# Shaping a nanobody against a Kiloniella head-tail adaptor protein

The target is the head-tail adaptor protein from Kiloniella.

Target sequence: MNKGRLRERISLQELSLVSDGGGGQTETWGEVAKVWANVKPLSGREQITADKEASTTLYRIKIRSRGISSSWRVVWGSKILNIREILEGDSSERYLFFNAELGAAT

Starting nanobody, numbered sequentially along the chain: QVQLQESGGGLVQAGGSLRLSCTASGRLYSNDIVGWFRQAPGKEREFVATVIWGSDKTDYADSVKGRFTISRDNAKNTVYLQMNSLKPEDTAVYYCAARQPLRRPRPVEYDYWGQGTQVTVSS

This is the structural model for those sequences.
Amino acid sequence: MNKGRLRERISLQELSLVSDGGGGQTETWGEVAKVWANVKPLSGREQITADKEASTTLYRIKIRSRGISSSWRVVWGSKILNIREILEGDSSERYLFFNAELGAAT
Amino acid sequence: QVQLQESGGGLVQAGGSLRLSCTASGRLYSNDIVGWFRQAPGKEREFVATVIWGSDKTDYADSVKGRFTISRDNAKNTVYLQMNSLKPEDTAVYYCAARQPLRRPRPVEYDYWGQGTQVTVSS
Repeated sequence: MNKGRLRERISLQELSLVSDGGGGQTETWGEVAKVWANVKPLSGREQITADKEASTTLYRIKIRSRGISSSWRVVWGSKILNIREILEGDSSERYLFFNAELGAAT
Repeated sequence: QVQLQESGGGLVQAGGSLRLSCTASGRLYSNDIVGWFRQAPGKEREFVATVIWGSDKTDYADSVKGRFTISRDNAKNTVYLQMNSLKPEDTAVYYCAARQPLRRPRPVEYDYWGQGTQVTVSS
């Protein structure tokens, strides 16, 4: 097995908006899947290269290949990560890599 | 930081159509929410329609369902509101707004607002 083994459990979630009809909205995050992942914080140099606009920690996430959307989010333990850039997989196409940013804190 | 500029408002007869545009300067992320609100004189500002920037998920106020369509062109950094079968009750200043999804439960507030564009529907 490769050195970047998929040992972390993450939830891939999709946003839905439901209007109450009167000007309010409810956000609902629905779980699309729970998957095994390798989750690695990017170094300061890697973060500058990958996304100079990021204001928080970026993570490189590796999962087995599947469809994902950049509009989804990742929940990893107590962390909520916004998907930013979907990268191409390895040459065998068994894996998918993407960058995700720790969500803005209040 | 995102700045929003609306265009396409004007005067139109009842039953007519208008298309509003909202162009963003600055970066919108795929899970950002962009939408249209409106405020008629003497009334509170009300939700019209929203779209998730990086998906085809939309939401509409009941009063406009079937008549209005929100859409996006990510390459032009623009959101549109196609308004058909317009009624005098649709007369209002229409605002474009944008926000990020909530990380924690709190009242939904939009972080960025345009200056507004007037839509007047005459009978």

All structures and binding effects described here are predicted by computation rather than measured at the bench.

## CDR3 and its neighbouring loops

The first mutant combines p.Tyr29Phe in CDR1 with p.Leu102Arg and p.Arg103Asn in CDR3. Binder Tyr29 rests on target Arg84, binder Leu102 grazes target Glu27, Trp29 and Arg73, and binder Arg103 lies against target Gly103 and Ala104. What binding outcome should we expect?

Result: Probably improved binding, and this becomes the working design. Phe29 keeps the old contact, while the backbone of Arg102 hydrogen-bonds to target Glu27 and Trp29. Asn103 meets target Ile80 and hydrogen-bonds with target Arg73 and Ala104. A better-seated CDR3 is a plausible cause, though no single mutation can take the credit.

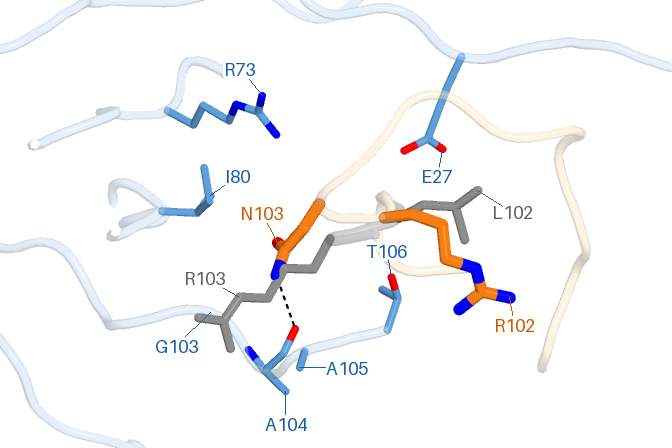
Mutations p.Arg103Asn and p.Leu102Arg, with old side chains in gray, new ones in orange, and target residues including Glu27, Arg73 and Ile80 in blue. Throughout, dashed lines are the polar contacts of just the one model drawn; the discussion ignores those that don't recur across predictions.

Binder Phe29 leans on target Arg84, and Arg99 in CDR3 forms a salt bridge with target Glu27. Would you classify binding after p.Phe29Leu and p.Arg99Tyr as increased, decreased or unchanged?

Result: About unchanged in the prediction, so the working design stays. Leu29 still touches target Arg84, and Tyr99 hydrogen-bonds to target Glu27. Binder Arg27 loses its salt bridges while hydrogen bonds involving the backbone appear elsewhere, so gains and losses may cancel.

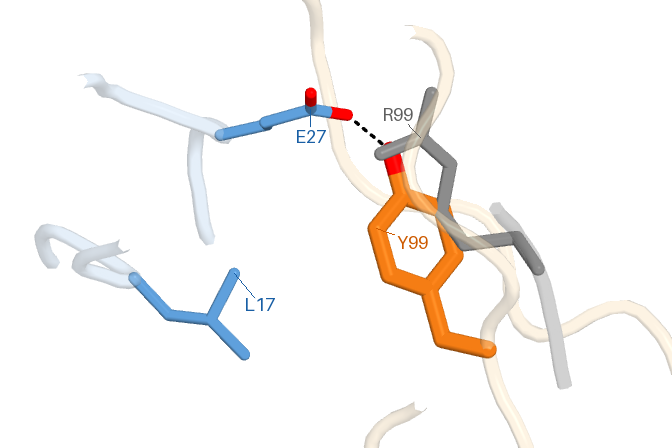
Mutation p.Arg99Tyr beside target Leu17 and Glu27.

Now take p.Phe29Arg with p.Ile52Ser, replacing the ring on target Arg84 and a CDR2 side chain that sits against target Leu15. Does the pair strengthen or weaken the complex?

Result: It is predicted to weaken it greatly. No reliable bound arrangement emerges, so we can only infer why. Arginine may repel target Arg84, and small, polar serine is a poor substitute for isoleucine against a leucine.

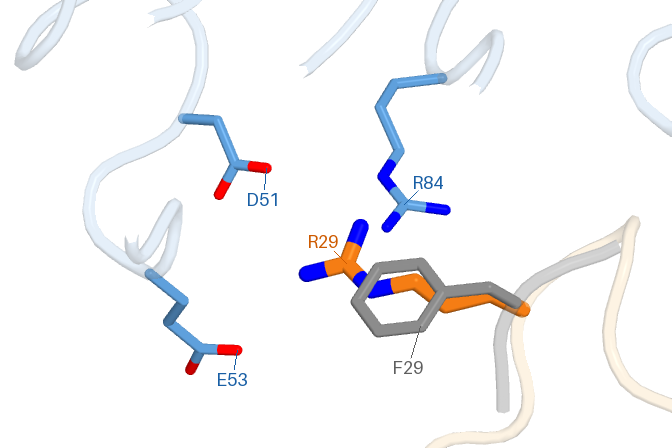
Mutation p.Phe29Arg with target Asp51, Glu53 and Arg84.

In CDR3, Asn103 contacts target Arg73, Ile80 and Ala104, while the binder's Tyr110 hydrogen-bonds to target Gln25. What is the expected outcome of p.Asn103Trp with p.Tyr110Phe?

Result: Probably diminished binding. Trp103 retains target Arg73 and Ile80 and reaches Ala105, but gives up the bond to the target's Ala104 backbone. Phe110, lacking a hydroxyl, has no lasting contact. Added nonpolar surface apparently fails to repay the lost hydrogen bonds.

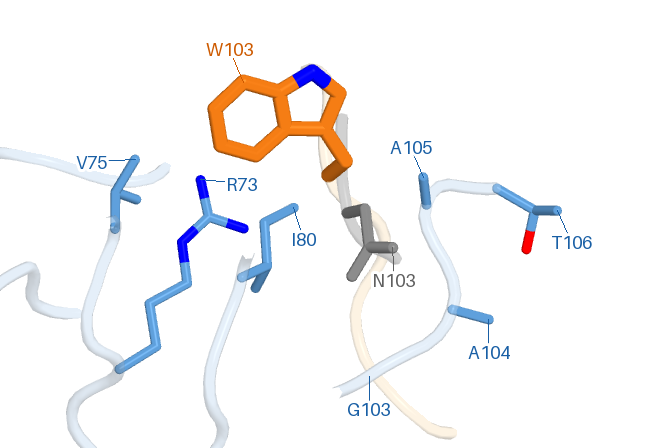
Mutation p.Asn103Trp among target Arg73, Ile80, Ala104 and Ala105.

Lys57 in CDR2 forms a salt bridge with target Glu14 and hydrogen bonds with target Leu15 and Ser16. In CDR3, the Arg102 backbone bonds to target Glu27 and Trp29, and binder Arg106 skims target Gln25 to Glu27. Is binding increased, decreased or unchanged by p.Lys57Ile, p.Arg102Trp and p.Arg106Tyr?

Result: Decreased, by prediction, and the mutant cannot be placed on the target with confidence. Stripping positive charges from a surface that faces glutamates is a possible cause.

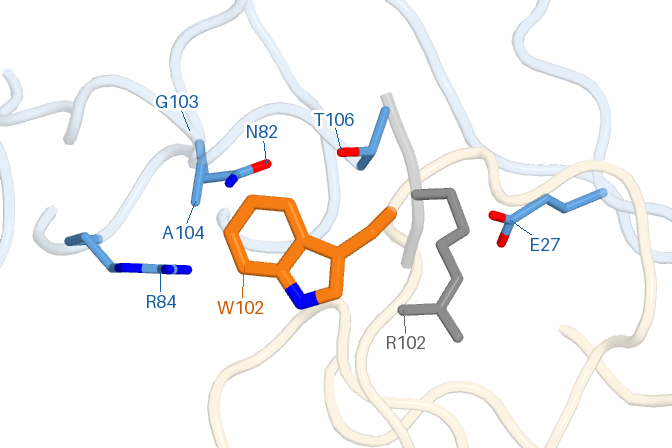
Mutation p.Arg102Trp with target residues including Glu27, Asn82 and Arg84.

## CDR1, CDR3 and the target's loops

Ser30 in CDR1 hydrogen-bonds to target Ser70 and nestles against both it and Ser71. Does p.Ser30Gly, which removes the side chain, strengthen or weaken the complex?

Result: It strengthens the modelled complex and joins the working design. Gly30 only brushes those serines, and binder Arg27 loses its salt bridges. However, binder Thr50, Ile52 and Arg104 gain packing against target Gln25, Leu17 and Thr106, respectively. Glycine may let the nanobody settle differently, which would explain how giving up a hydrogen bond can help.

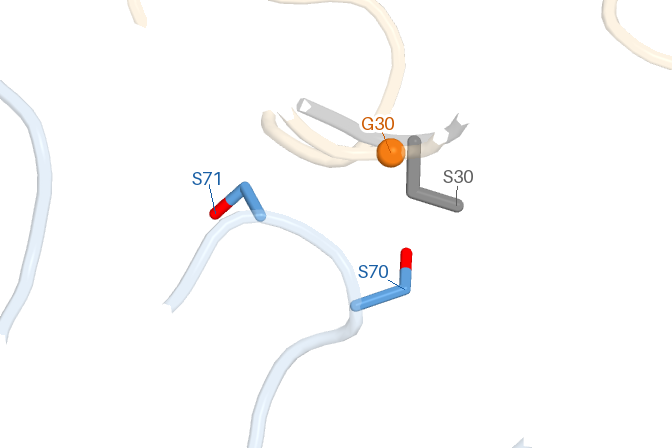
Mutation p.Ser30Gly beside target Ser70 and Ser71.

Arg106 in CDR3 now makes only glancing contact with target Gln25. What should we expect from p.Arg106Leu?

Result: Probably unchanged binding, and the mutation is not kept. Leu106 just reaches target Thr106, while binder Arg104 loses its contact there. A side chain so loosely engaged seems to matter little, whether charged or nonpolar.

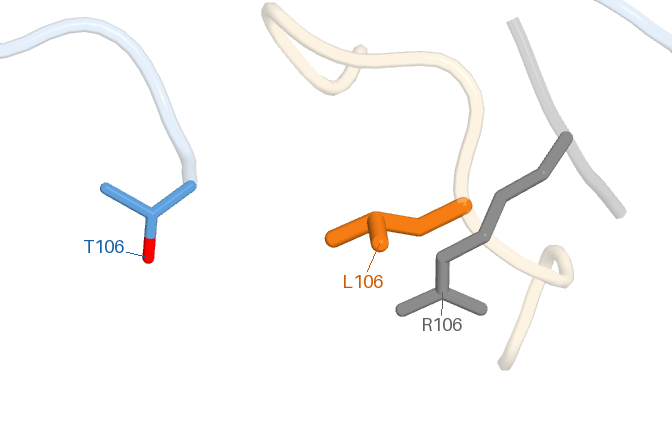
Mutation p.Arg106Leu near target Thr106, with the old binder superimposed on the new pose.

Nearby, binder Arg104 lies against Thr106, the target's last residue. How would you classify the effect of p.Arg104Tyr on binding?

Result: Essentially unchanged, as computed, so arginine stays. Tyr104 rests on the same threonine, suggesting that this contact does not need a positive charge.

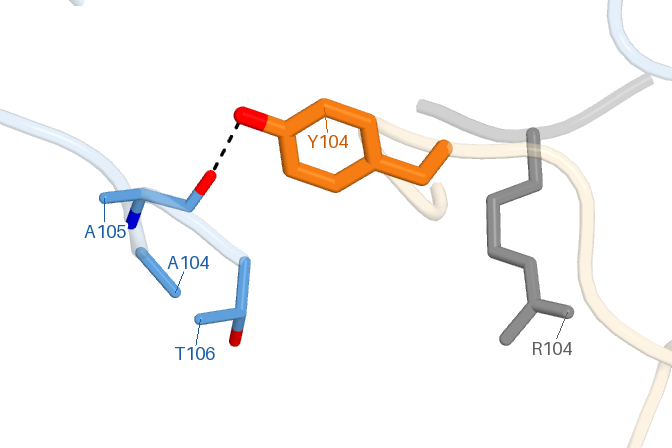
Mutation p.Arg104Tyr with target Ala104, Ala105 and Thr106.

Asn31 in CDR1 touches target Ser71 and hydrogen-bonds to target Asn82. Ser55 in CDR2 grazes that same serine, and the binder's Arg102 backbone bonds to target Glu27. Do p.Asn31Tyr, p.Ser55Asn and p.Arg102His strengthen or weaken the complex?

Result: They are predicted to weaken it severely. Yet Tyr31 contacts target Ser70 and Asn82 through Arg84, binder Asn55 bonds to target Leu15 and Ser71, and His102 keeps the backbone bond. Losing the hydrogen bond to target Asn82 may matter, but the contacts do not explain so large a drop.

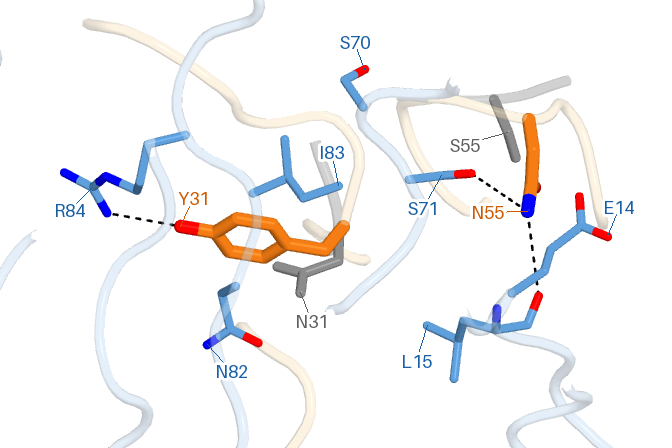
Mutations p.Asn31Tyr and p.Ser55Asn with target residues including Leu15, Ser71, Asn82 and Arg84.

Binder Gly30 scarcely meets target Ser70 and Ser71, while binder Asn103 touches target Ile80 and bonds to the target's Ala104 backbone. What is the likely outcome of restoring the starting residues with p.Gly30Ser and p.Asn103Arg?

Result: Probably much diminished binding. Ser30 regains its bond to target Ser70, and Arg103 lies against target Ile80 and Thr106 without the bond to Ala104. This fits the earlier preference for glycine, although the arginine's share cannot be separated out.

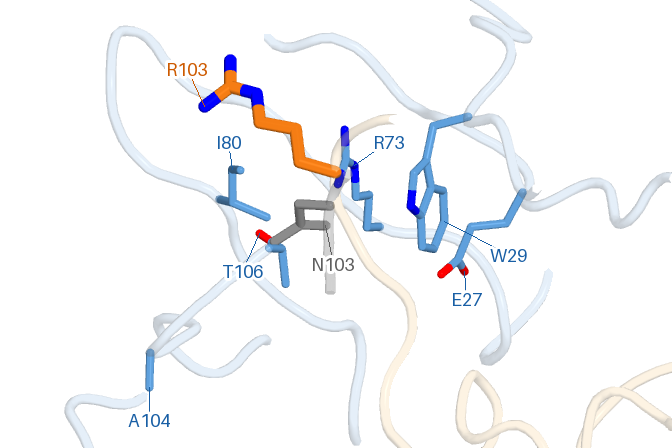
Mutation p.Asn103Arg with target residues including Ile80, Ala104 and Thr106.

## Around the target's Leu15 and Gln25 strands

Arg27 in CDR1 lightly touches target Arg84. In CDR2, Thr50 hydrogen-bonds to target Gln25, and binder Lys57 engages target Glu14, Leu15 and Ser16. Do p.Arg27His, p.Thr50Leu and p.Lys57Tyr leave binding increased, decreased or unchanged?

Result: Predicted binding is about unchanged, and the working design stands. His27 makes no stable contact, but Leu50 meets target Leu17 and Gln25. Tyr57 lies along target Ser16 and Leu17, bonding to the latter's backbone. This packing may offset the lost salt bridge to target Glu14 and the hydrogen bonds that binder Asp59 also gives up.

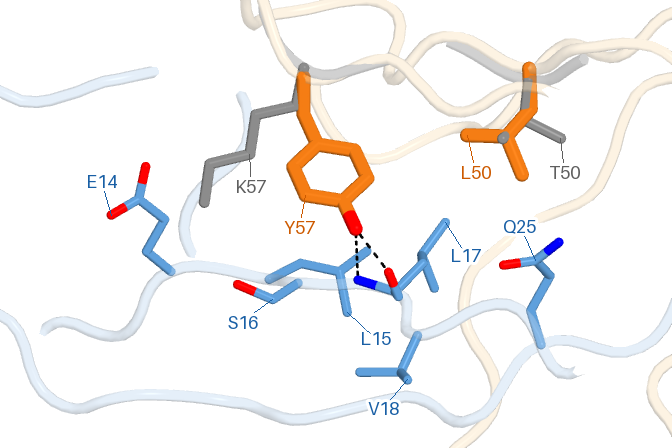
Mutations p.Lys57Tyr and p.Thr50Leu with target Glu14 through Val18 and Gln25.

Consider p.Gly30Ser and p.Asn103Arg again, now with p.Val108Asp. Binder Gly30 and Asn103 face the target's serines and Ile80 as before, and Val108 in CDR3 hardly reaches target Gln25. Is the complex strengthened or weakened?

Result: Weakened, according to the prediction. Ser30 again bonds to target Ser70, and Arg103 bonds to the backbone of target Ser78. Asp108 touches target Gly24 and hydrogen-bonds to the target's Gln25 backbone. The loss is milder than with the two reversions alone, so aspartate may compensate in part.

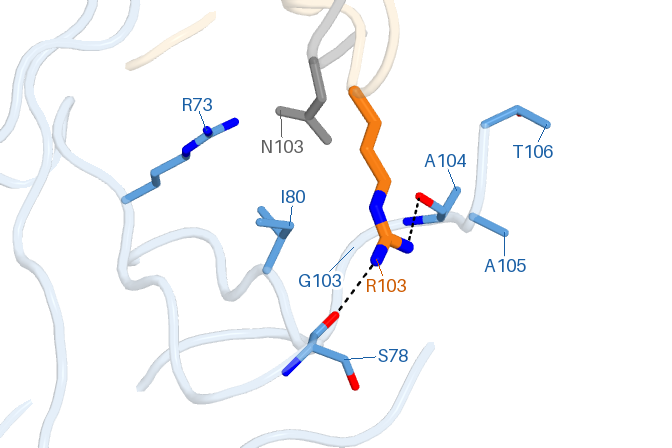
Mutation p.Asn103Arg with target residues including Arg73, Ser78 and Ile80.

In CDR3, Pro101 sits against target Leu15 and Trp29, and binder Arg104 against target Thr106. What outcome do you expect from p.Pro101Gly with p.Arg104Ile?

Result: Probably unchanged binding, and neither mutation is kept. Ile104 preserves the threonine contact, but Gly101 has no steady partner. Hydrogen bonds to target Gln25 and Glu27 disappear as others form to target Arg73 and Arg84. That redistribution may cover for the missing proline.

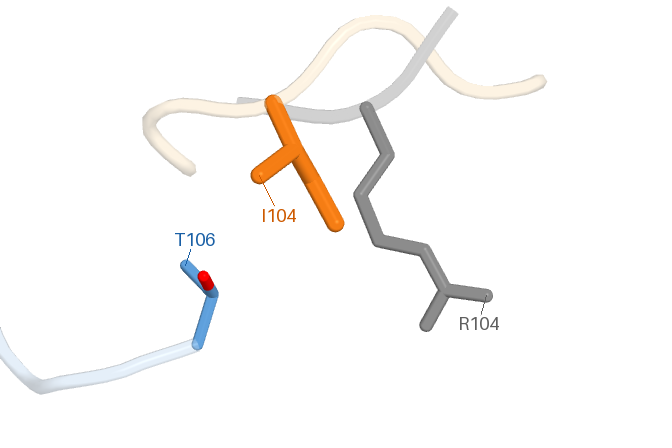
Mutation p.Arg104Ile beside target Thr106.

In CDR1, Gly30 skims target Ser70 and Ser71, while binder Ile33 presses on target Leu15 and Leu17. Pro105 in CDR3 has no persistent contact. Is binding increased, decreased or unchanged after p.Gly30Leu, p.Ile33Val and p.Pro105Asn?

Result: Sharply decreased in the prediction, with no dependable pose to inspect. Leucine might crowd the target's serine loop, valine might fall short of its leucines, or losing proline might loosen CDR3. This mutant cannot distinguish among them.

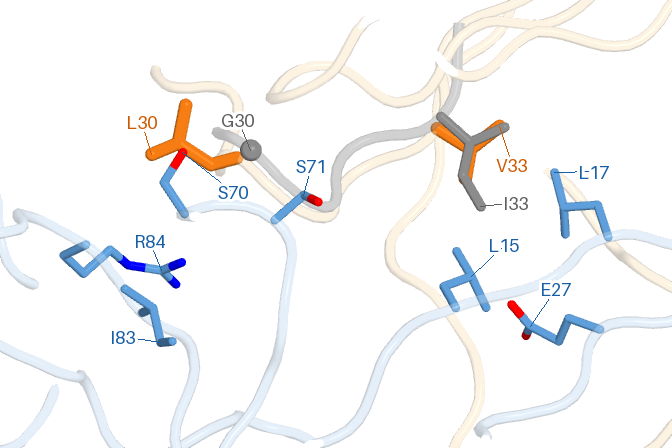
Mutations p.Ile33Val and p.Gly30Leu with target residues including Leu15, Leu17, Ser70 and Ser71.

## Across the three binding loops

Binder Gly30 borders the target's serine loop, binder Asn31 hydrogen-bonds to target Asn82, and binder Arg104 touches target Thr106. Do p.Gly30Ser, p.Asn31Asp and p.Arg104Phe make the complex stronger or weaker?

Result: Far weaker, as modelled. Ser30 bonds to target Ser70, Asp31 forms a salt bridge with target Arg84, and Phe104 covers target Ile80 and Thr106. Since position 104 tolerates other large side chains, suspicion falls on the returning serine and the lost bond to target Asn82.

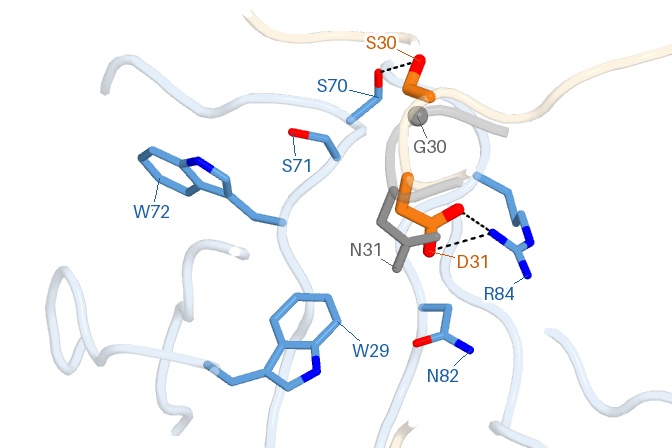
Mutations p.Asn31Asp and p.Gly30Ser with target residues including Ser70, Ser71, Asn82 and Arg84.

In CDR2, Thr50 and Asp59 both hydrogen-bond to target Gln25, and the aspartate also bonds to target Ser19. What is the expected binding outcome of p.Thr50Val with p.Asp59Tyr?

Result: Probably improved binding, and both mutations enter the working design. Val50 only grazes target Leu17 and Gln25. Tyr59 lies along target Ser16 and Leu17 and bonds to the latter's backbone. Tyrosine made those same contacts from binder position 57, but here Lys57 keeps its salt bridge too. Having both may explain the gain, though neither mutation is tested alone.

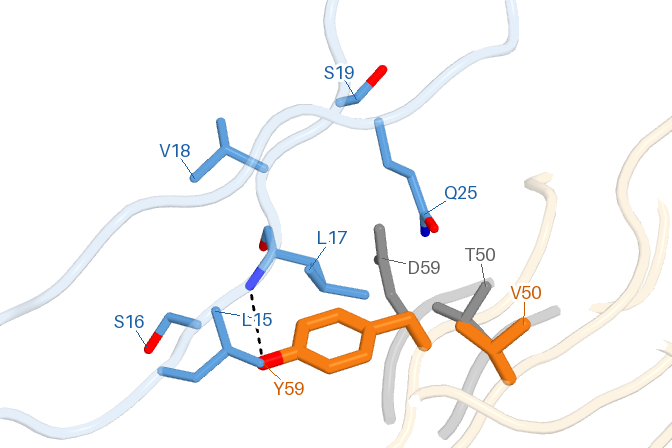
Mutations p.Asp59Tyr and p.Thr50Val with target Leu15 through Ser19 and Gln25.

Arg106 in CDR3 has no consistent target partner in this working design. Would you call binding after p.Arg106Thr increased, decreased or unchanged?

Result: Roughly unchanged, by computation, so arginine remains. Thr106 finds no partner either, which agrees with the leucine mutant in suggesting a peripheral position.

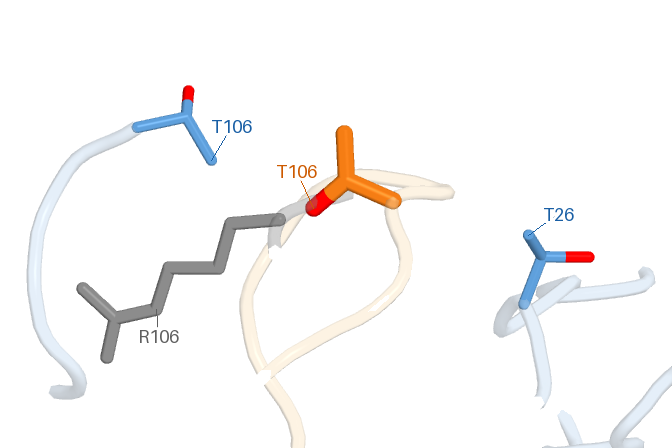
Mutation p.Arg106Thr with target Thr26 and Thr106.

Phe29 in CDR1 still rests against target Arg84. Does p.Phe29Glu strengthen or weaken the complex?

Result: It is predicted to do neither, and phenylalanine stays. Glu29 lies against target Arg84 without forming a salt bridge, while binder Arg27 loses its bonds to target Arg84 and Glu85. Placing opposite charges close together is apparently not enough here.

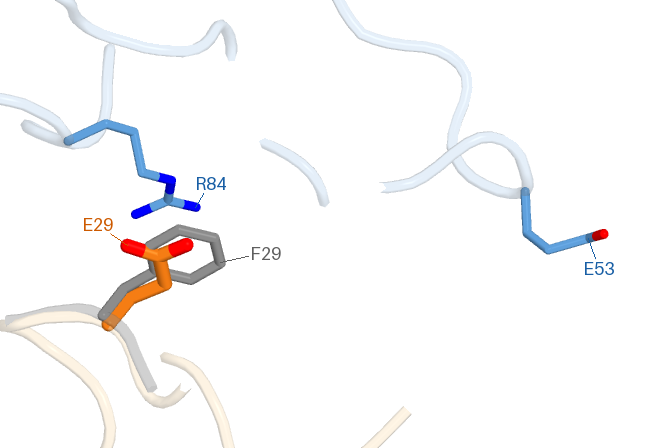
Mutation p.Phe29Glu with target Glu53 and Arg84.

## The whole interface

The best design overall carries p.Tyr29Phe, p.Ser30Gly, p.Thr50Val, p.Asp59Tyr, p.Leu102Arg and p.Arg103Asn. Its predicted binding is far better than that of the starting nanobody, and its interface is modelled with confidence.

Final sequence: QVQLQESGGGLVQAGGSLRLSCTASGRLFGNDIVGWFRQAPGKEREFVAVVIWGSDKTYYADSVKGRFTISRDNAKNTVYLQMNSLKPEDTAVYYCAARQPRNRPRPVEYDYWGQGTQVTVSS

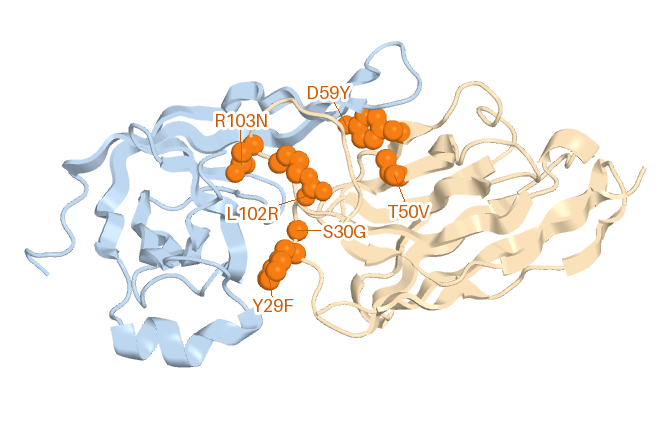
The whole final complex, with the target in pale blue, the binder in pale orange, and side chains that differ from the start as orange spheres.

So what does this target want? Along its Glu14 to Leu17 strand, the predictions favor nonpolar packing flanked by polar bonds. Binder Ile33 and Ile52 cover the leucines, Lys57 pairs with the glutamate, and Tyr59, introduced with Val50, offers a ring and a hydrogen bond. On the target's Gln25 to Trp29 strand, binder Phe47 and Pro101 provide packing, while Arg99 and the Arg102 backbone engage target Glu27. Some of these contacts appear exchangeable when others replace them.

In CDR1, the predictions favor glycine at 30 and an asparagine at 31 that bonds to target Asn82. Phenylalanine, leucine or glutamate at binder position 29 can rest on target Arg84, and binder Arg27 pairs with target Glu85. In CDR3, designs with compact, polar Asn103 beside target Ile80 fare better than those with arginine or tryptophan, whereas binder positions 104 and 106 are permissive.

The predictions argue most directly against adding a side chain at binder position 30. With less certainty, because the mutations come in groups, they also discourage replacing Asn31, shrinking Ile33 or Ile52, removing the Tyr110 hydroxyl, putting arginine at 29, or removing several positive charges that face the target's glutamates.